# Substitutions in a minibinder against a Sphaerochaeta PIN-family protein

The target is a putative PIN-family toxin component of a toxin-antitoxin system from Sphaerochaeta.

Target sequence: MRRLFVVIDTNVLVSAMIKYDSNPGQVIEFAFKGEFIPVLNEQIVSEYKEVLARPKFKLTEELISFIIDGIVDKAVMIEAEEIKIDMPDPKDVVFYAVTMEAKKLTDTYLVTGNLKHFPSRSFIVTPKQLLEVLSLRR

Starting binder sequence: SREKRIALAREMLEFLKEAYGDPFSLEGSDEEMSDEEIDYWYEKIEELYEELKKDKSKKARYIANMLTVFRLLFIWLKSQ

In silico complex, binder last:
């Protein structure tokens, strides 16, 4: 009984926090429910903590920890060697690298709000596309 | 722990009670929260969110963002 692995680009988490009645919001809700297995490493967790600490969200450390723990509790931690690839934003390389490492184990998607930041791949999808994939597997 | 997250949920509900009064005036145990109570609060948070969507003020947007966290907390409590 293997659930889908999903690497969540930080912008999906940010979008969910801005408008939770949205496809990014539903992706985060599904992560909390265990509908898929989030794939993380320490760098990705650190980036999530950093964006949630932005003053506009006005989150206490306790609330930030709760959000992070909710995702981590359902996740697997996978480290990947750095991939030499030229991307518009160098911070995106870690999401792609962890995705490629996780794919060695099982079916894996990278969900992002901005497909243009990544190579065009069938396993790199928008929140709407990921939700469609998950609905077909139910 | 579940008890810590129930206490956090009670803090969040108290925040909403102070800001909006009813329906957030109901009192409950800091140590327990039944599935029925979780469903009740989840419904009331959703109703408040629907009202806040219509309000363009900075205050309404801030509270709507906080409701995302509150919603996730009640989802977690129900799934455990």
């Amino acid at each position: 009984m293997r659930r889908l692995f999903v690497v969540i680009d930080t912008n999906v988490l940010v979008s969910a926090m801005i408008k939770y009645d949205s496809n990014p919001g539903q992706v985060i809700e599904f992560a909390f429910k265990g509908e898929f297995i989030p794939v993380l490493n320490e760098q990705i967790v650190s980036e999530y903590k950093e964006v949630l600490a932005r003053p506009k969200f006005k989150l206490t450390e306790e609330l930030i920890s709760f959000i992070i723990d909710g995702i981590v509790d359902k996740a697997v931690m996978i480290e990947a060697e750095e991939i030499k690839i030229d991307m518009p934003d160098p911070k995106d390389v870690v999401f792609y690298a962890v995705t490629m490492e996780a794919k060695k184990l099982t079916d894996t998607y990278l969900v992002t709000g901005n497909l243009k930041h990544f190579p065009s791949r069938s396993f790199i999808v928008t929140p709407k596309q990921l939700l469609e994939v998950l609905s077909l597997r139910r | 722990s579940r008890e810590k997250r129930i206490a956090l949920a009670r803090e969040m509900l108290e925040f909403l009670k102070e800001a909006y009064g009813d329906p957030f005036s109901l009192e409950g145990s800091d140590e327990e929260m039944s599935d029925e109570e979780i469903d009740y609060w989840y419904e009331k948070i959703e109703e408040l969110y629907e009202e806040l969507k219509k309000d363009k003020s900075k205050k309404a947007r801030y509270i709507a963002n906080m409701l995302t966290v509150f919603r996730l907390l009640f989802i977690w409590l129900k799934s455990q």

All structures and binding outcomes here are computational predictions, and none has been measured.

1. Arg71Ala, in the binder's third helix, ranks far worse than the starting design, which serves as the parent. Arg71 lies against the target's Tyr20 and forms a salt bridge with its Glu29. Alanine has neither the reach nor the charge to do the same, and the mutant cannot be placed reliably on the target. Either loss could be responsible.

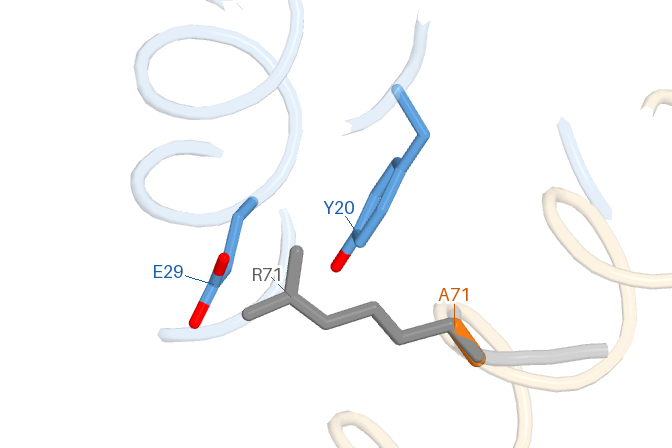
Arg71Ala beside target Tyr20 and Glu29, with the old side chain in gray, the new one in orange and target residues in blue. The close-ups each come from a single predicted structure, whose polar contacts are dashed; the discussion ignores those that don't recur across predictions.

2. Leu8Asn/Asn65Val ranks worse than the parent. Leu8, in helix 1, rests on target Leu63, while Asn65, in helix 3, only grazes target Met17, Ile18 and Lys56. The mutant's binding position is uncertain. Putting a polar amide against a leucine is a plausible cost, but the two substitutions cannot be judged separately.

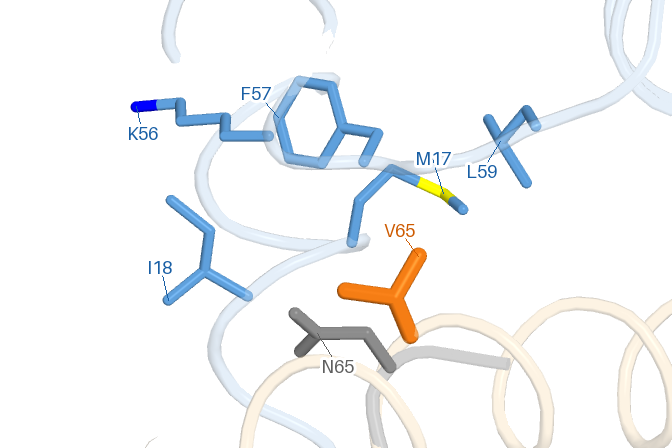
Asn65Val with target Met17, Ile18, Lys56, Phe57 and Leu59.

3. With Leu72Ala, the design ranks far worse. Leu72 extends from helix 3 into a hydrophobic patch formed by the target's Ile28, Phe32 and Phe66. A methyl group would leave much of that space empty, which probably explains why no convincing complex emerges.

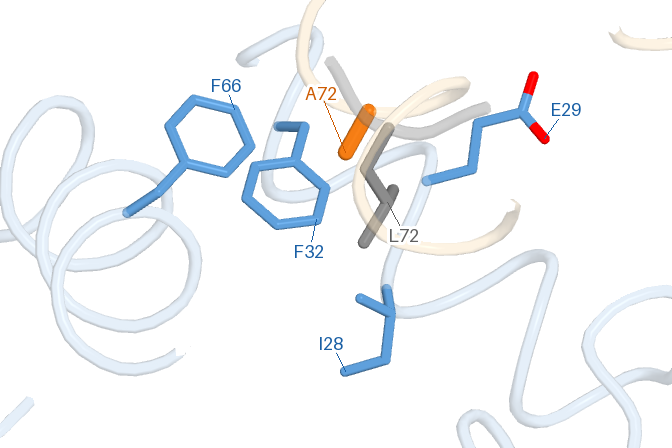
Leu72Ala with target Ile28, Glu29, Phe32 and Phe66.

4. Met12Pro also ranks worse. Met12 touches target Leu63 from within helix 1, and the mutant has no dependable binding arrangement. Proline lacks the backbone hydrogen that a helix needs for regular hydrogen bonding, so the cost may come from a distorted helix as much as from the missing side chain.

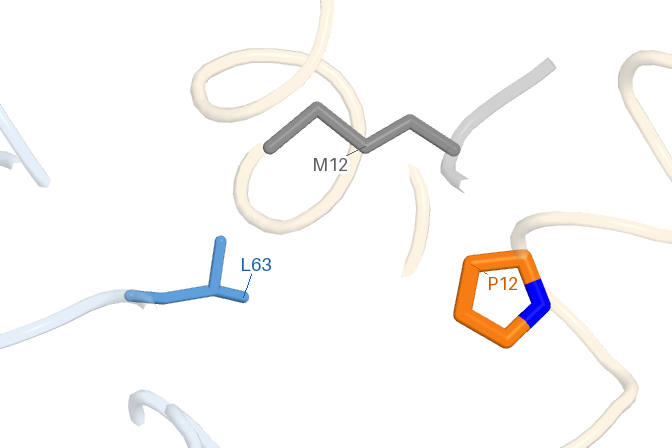
Met12Pro near target Leu63, with the mutant overlaid on the parent's pose.

5. Lys53Val/Asn65Leu ranks about level with the parent, which is kept. In helix 2, Val53 gives up the lysine's salt bridge to target Asp21, although an unfavorable approach between binder Glu50 and that aspartate also disappears. Leu65 settles against target Met17 and Phe57, making fuller contact than the asparagine did. These gains and losses may cancel.

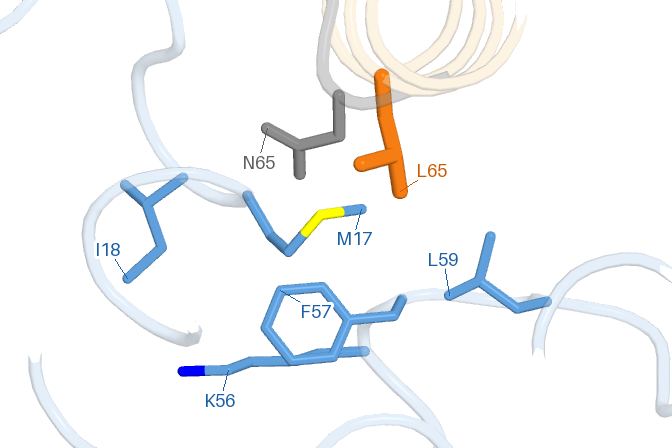
Asn65Leu with target Met17, Ile18, Lys56, Phe57 and Leu59.

6. Tyr42Met/Arg71Leu leaves the ranking essentially unchanged and is not kept. Tyr42, in helix 2, only brushes target Glu29, and Met42 makes no lasting contact. Leu71 loses the salt bridge to Glu29 but still leans on target Tyr20. Set beside Arg71Ala, this suggests that bulk against Tyr20 matters more than charge, though the second substitution and new contacts elsewhere, such as binder Trp76 with target Asp69, may compensate.

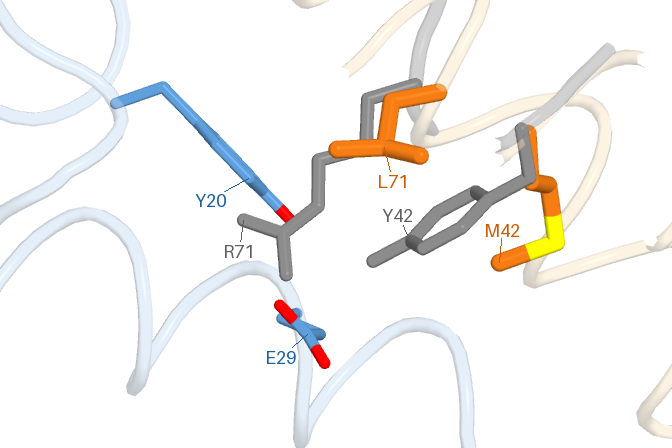
Arg71Leu and Tyr42Met with target Tyr20 and Glu29.

7. Val69Ala makes little difference to the ranking, so the parent stays. Val69, in helix 3, sits against target Leu63 and Phe66, whereas alanine only skims these and nearby Met17 and Ile67. Binder Glu50 also ceases to crowd target Asp21. Position 69 appears to tolerate a smaller side chain much more readily than position 72 does.

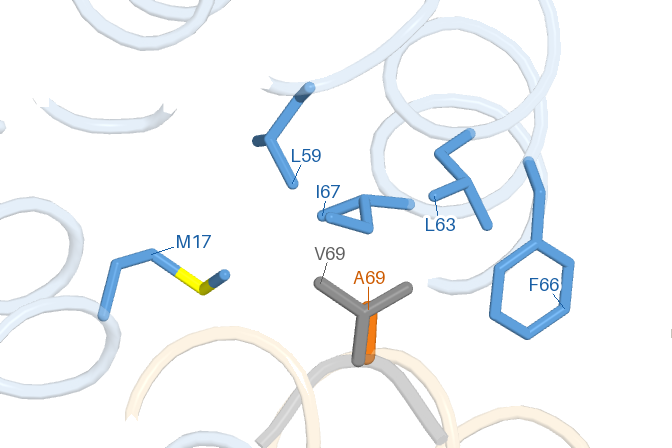
Val69Ala with target Met17, Leu59, Leu63, Phe66 and Ile67.

8. The Tyr42Phe/Leu72Phe mutant ranks worse. The first substitution removes a hydroxyl from a residue that hardly reaches target Glu29. The second puts a rigid ring where leucine fits among target Ile28, Phe32 and Phe66. No clear binding position is found. A poor fit at 72 seems the likelier cause, although the pair is tested only together.

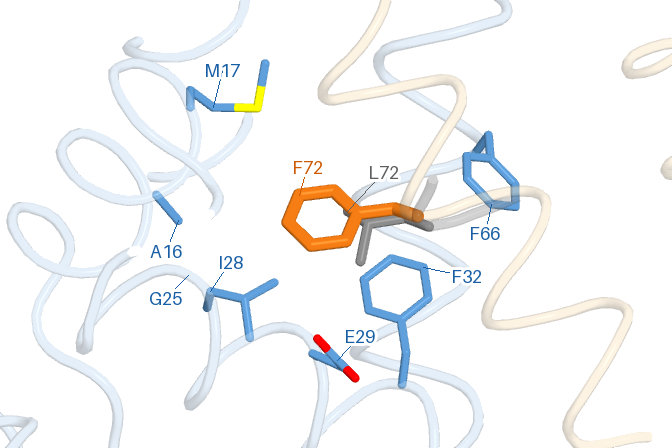
Leu72Phe with target Ala16, Met17, Gly25, Ile28, Glu29, Phe32 and Phe66.

9. Leu73Phe, the next position along helix 3, ranks worse than the parent. Leu73 contacts target Phe66, and although two aromatic rings can pack well together, this mutant yields no trustworthy complex. The larger side chain may lack room, a reminder that a hydrophobic surface selects for shape as well as chemistry.

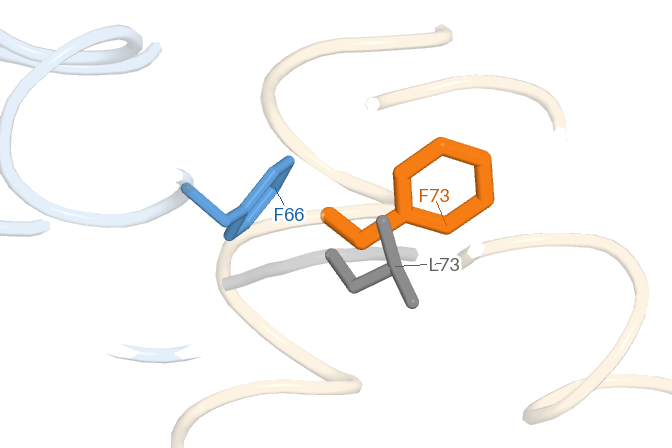
Leu73Phe beside target Phe66.

10. Tyr42Ile/Asn65Ile ranks far better and becomes the new parent. Ile42 has no stable contact with the target, while Ile65 replaces the asparagine's glancing contacts with packing against target Phe57. Elsewhere, binder Leu8, Met66 and Trp76 gain contacts with target Phe66, Leu63 and Asp69, respectively.

A nonpolar side chain plausibly suits the surface around Phe57. However, valine and leucine at 65 brought no gain alongside their own partner substitutions, and the same three outlying contacts appeared in mutant 6 without benefit. Isoleucine's particular shape, an indirect effect of Ile42, or both may be at work.

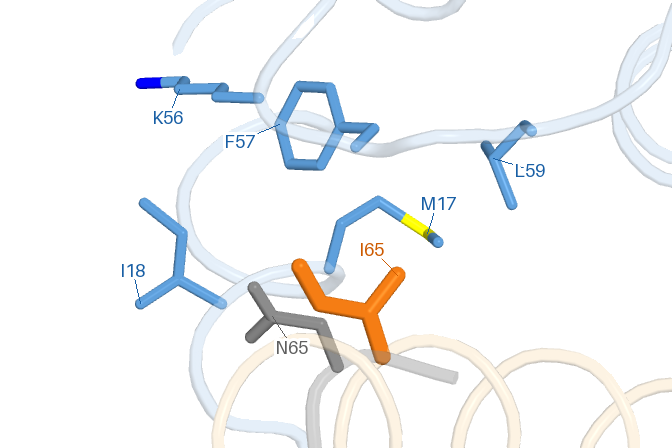
Asn65Ile with target Met17, Ile18, Lys56, Phe57 and Leu59.

11. Arg5Tyr, in helix 1, ranks much the same as the new parent and is set aside. Here Arg5 scarcely reaches target Asp73, while tyrosine lies against target Phe66 and hydrogen bonds to Asp69. In exchange, binder Leu8 loses target Phe66, and binder Trp76 loses target Asp69 and Gly70. The substitution seems to redistribute contacts without a net gain.

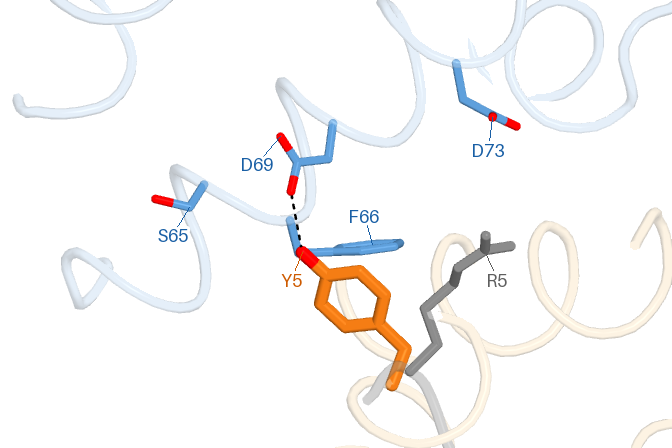
Arg5Tyr with target Ser65, Phe66, Asp69 and Asp73.

12. For Glu46Gly/Thr68Asp, the ranking is far worse. In the parent, Glu46 in helix 2 lightly touches target Tyr20, and Thr68 in helix 3 nestles against target Met17 and Tyr20. The mutant cannot be positioned with confidence. Aspartate would bring a charge into a largely nonpolar contact, and glycine tends to loosen a helix, so either could contribute.

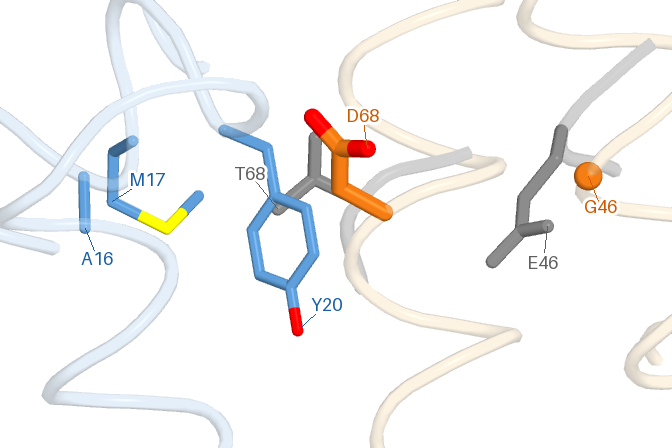
Thr68Asp and Glu46Gly with target Ala16, Met17 and Tyr20.

13. Glu11Arg/Met66Gln ranks better, and both substitutions are carried forward. Glu11, in helix 1, sits close to the like-charged target Glu62, and arginine turns that repulsion into a salt bridge. In helix 3, Gln66 gives up the methionine's contact with target Leu63 and just brushes target Lys58. Binder Phe70 now meets Leu63, while binder Met12 leaves it. The charge reversal is the most natural explanation, but it is not tested alone.

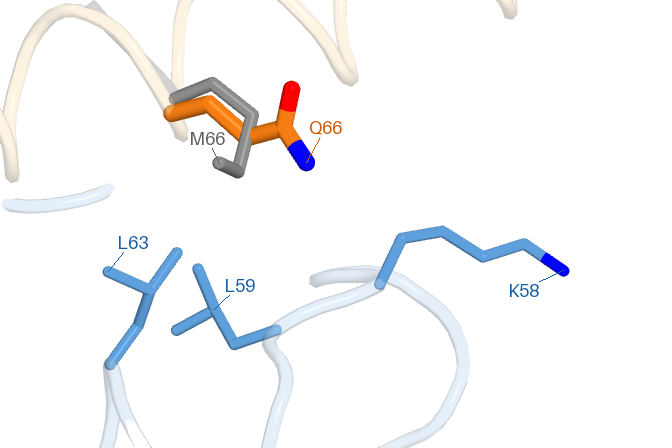
Met66Gln with target Lys58, Leu59 and Leu63.

14. Tyr49Val, in helix 2, ranks worse than this parent. Valine still touches target Tyr20, as the tyrosine did, but the wider interface shifts. Binder Lys53 loses its salt bridge to target Asp21, and binder Trp76 parts from target Phe66 and Asp69. New contacts from binder Arg5, Met12 and Leu72 apparently do not compensate. The larger ring may help hold the binder in a favorable orientation.

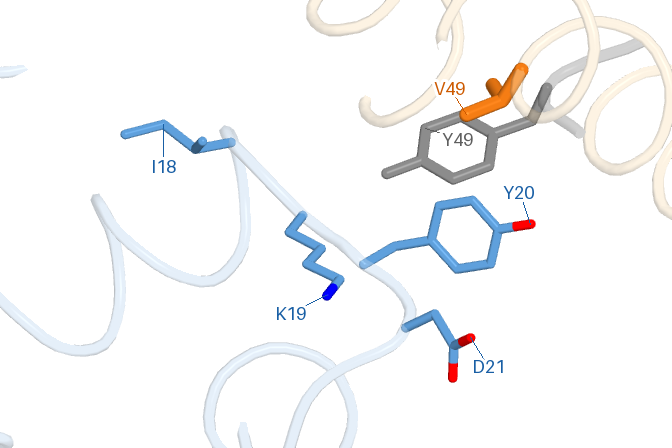
Tyr49Val with target Ile18, Lys19, Tyr20 and Asp21.

15. Ile65Asp/Leu72Lys ranks far worse. In the parent, Ile65 contacts target Met17 and Phe57, and Leu72 fills the patch at target Ile28, Phe32 and Phe66. The mutant has no reliable placement. Both substitutions put a charge against a hydrophobic surface, where shedding water is likely to be costly, though their shares of the loss are unknown.

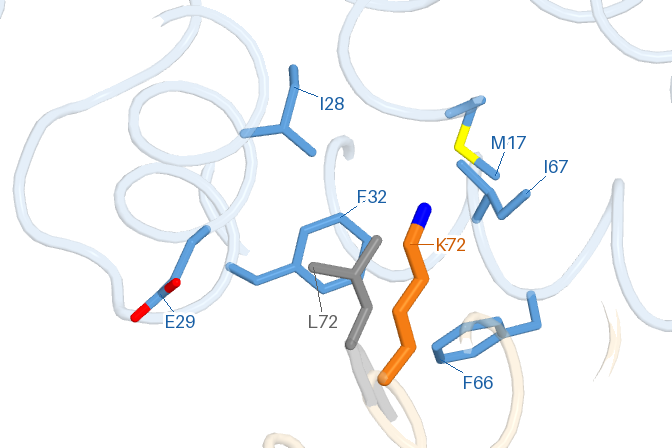
Leu72Lys, overlaid on the parent's pose, with target Met17, Ile28, Glu29, Phe32, Phe66 and Ile67.

16. Arg5Tyr, now made in the parent carrying Arg11 and Gln66, ranks better and is kept. This time Arg5 starts with a salt bridge to target Asp73. Tyrosine trades it for packing against target Phe66 and Asp69 and a hydrogen bond to Asp69. Binder Leu8, Val69 and Leu72 lose their contacts with Phe66, but binder Trp76 loses none, unlike in mutant 11. The contacts do not fully explain the different outcomes, but they show why a substitution is worth retesting once other positions have changed.

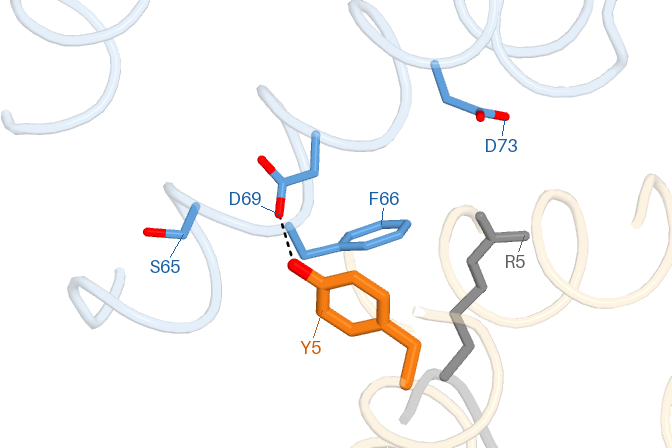
Arg5Tyr with target Ser65, Phe66, Asp69 and Asp73.

The best design overall is mutant 16, which carries Arg5Tyr/Glu11Arg/Tyr42Ile/Asn65Ile/Met66Gln. It ranks far better than the starting design, and its interface is predicted with confidence.

Final binder sequence: SREKYIALARRMLEFLKEAYGDPFSLEGSDEEMSDEEIDYWIEKIEELYEELKKDKSKKARYIAIQLTVFRLLFIWLKSQ

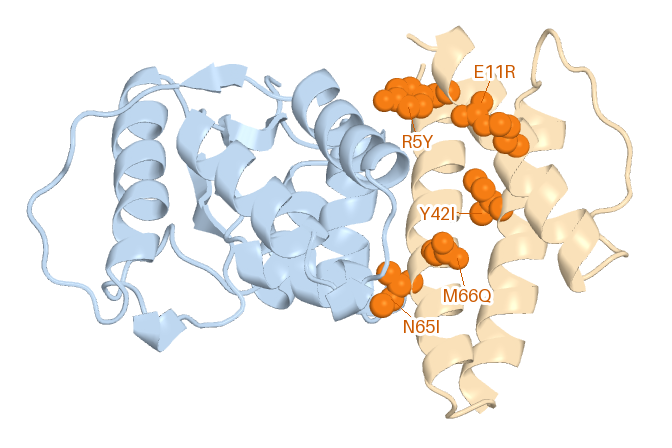
The whole final complex, with the target in pale blue, the binder in pale orange and the side chains that differ from the start as orange spheres.

For this target, the predictions favor a binder whose third helix presents well-fitted nonpolar side chains. Leucine is preferred at 72, against target Ile28 and Phe32, and at 73, against target Phe66. Isoleucine at 65 meets target Phe57 and Leu59, with its benefit seen only together with Ile42. Position 69 is more forgiving and accepts alanine. Binder Ile75 and Trp76 extend the interface over target Glu29, Lys33, Phe32 and Phe66, though neither is varied here.

Around target Tyr20, the favored binder residues are tyrosine at 49, threonine at 68 and a substantial side chain at 71, where arginine also pairs with target Glu29. In helix 1, the predictions favor arginine at 11 opposite target Glu62 and, once Arg11 and Gln66 are present, tyrosine at 5 against target Phe66 and Asp69.

They disfavor alanine at 71 or 72, valine at 49, phenylalanine at 73 and proline within helix 1. On the less direct evidence of paired substitutions, they also argue against phenylalanine at 72, asparagine at 8, glycine at 46, and charges at 65, 68 or 72, where the binder meets the target's hydrophobic surface.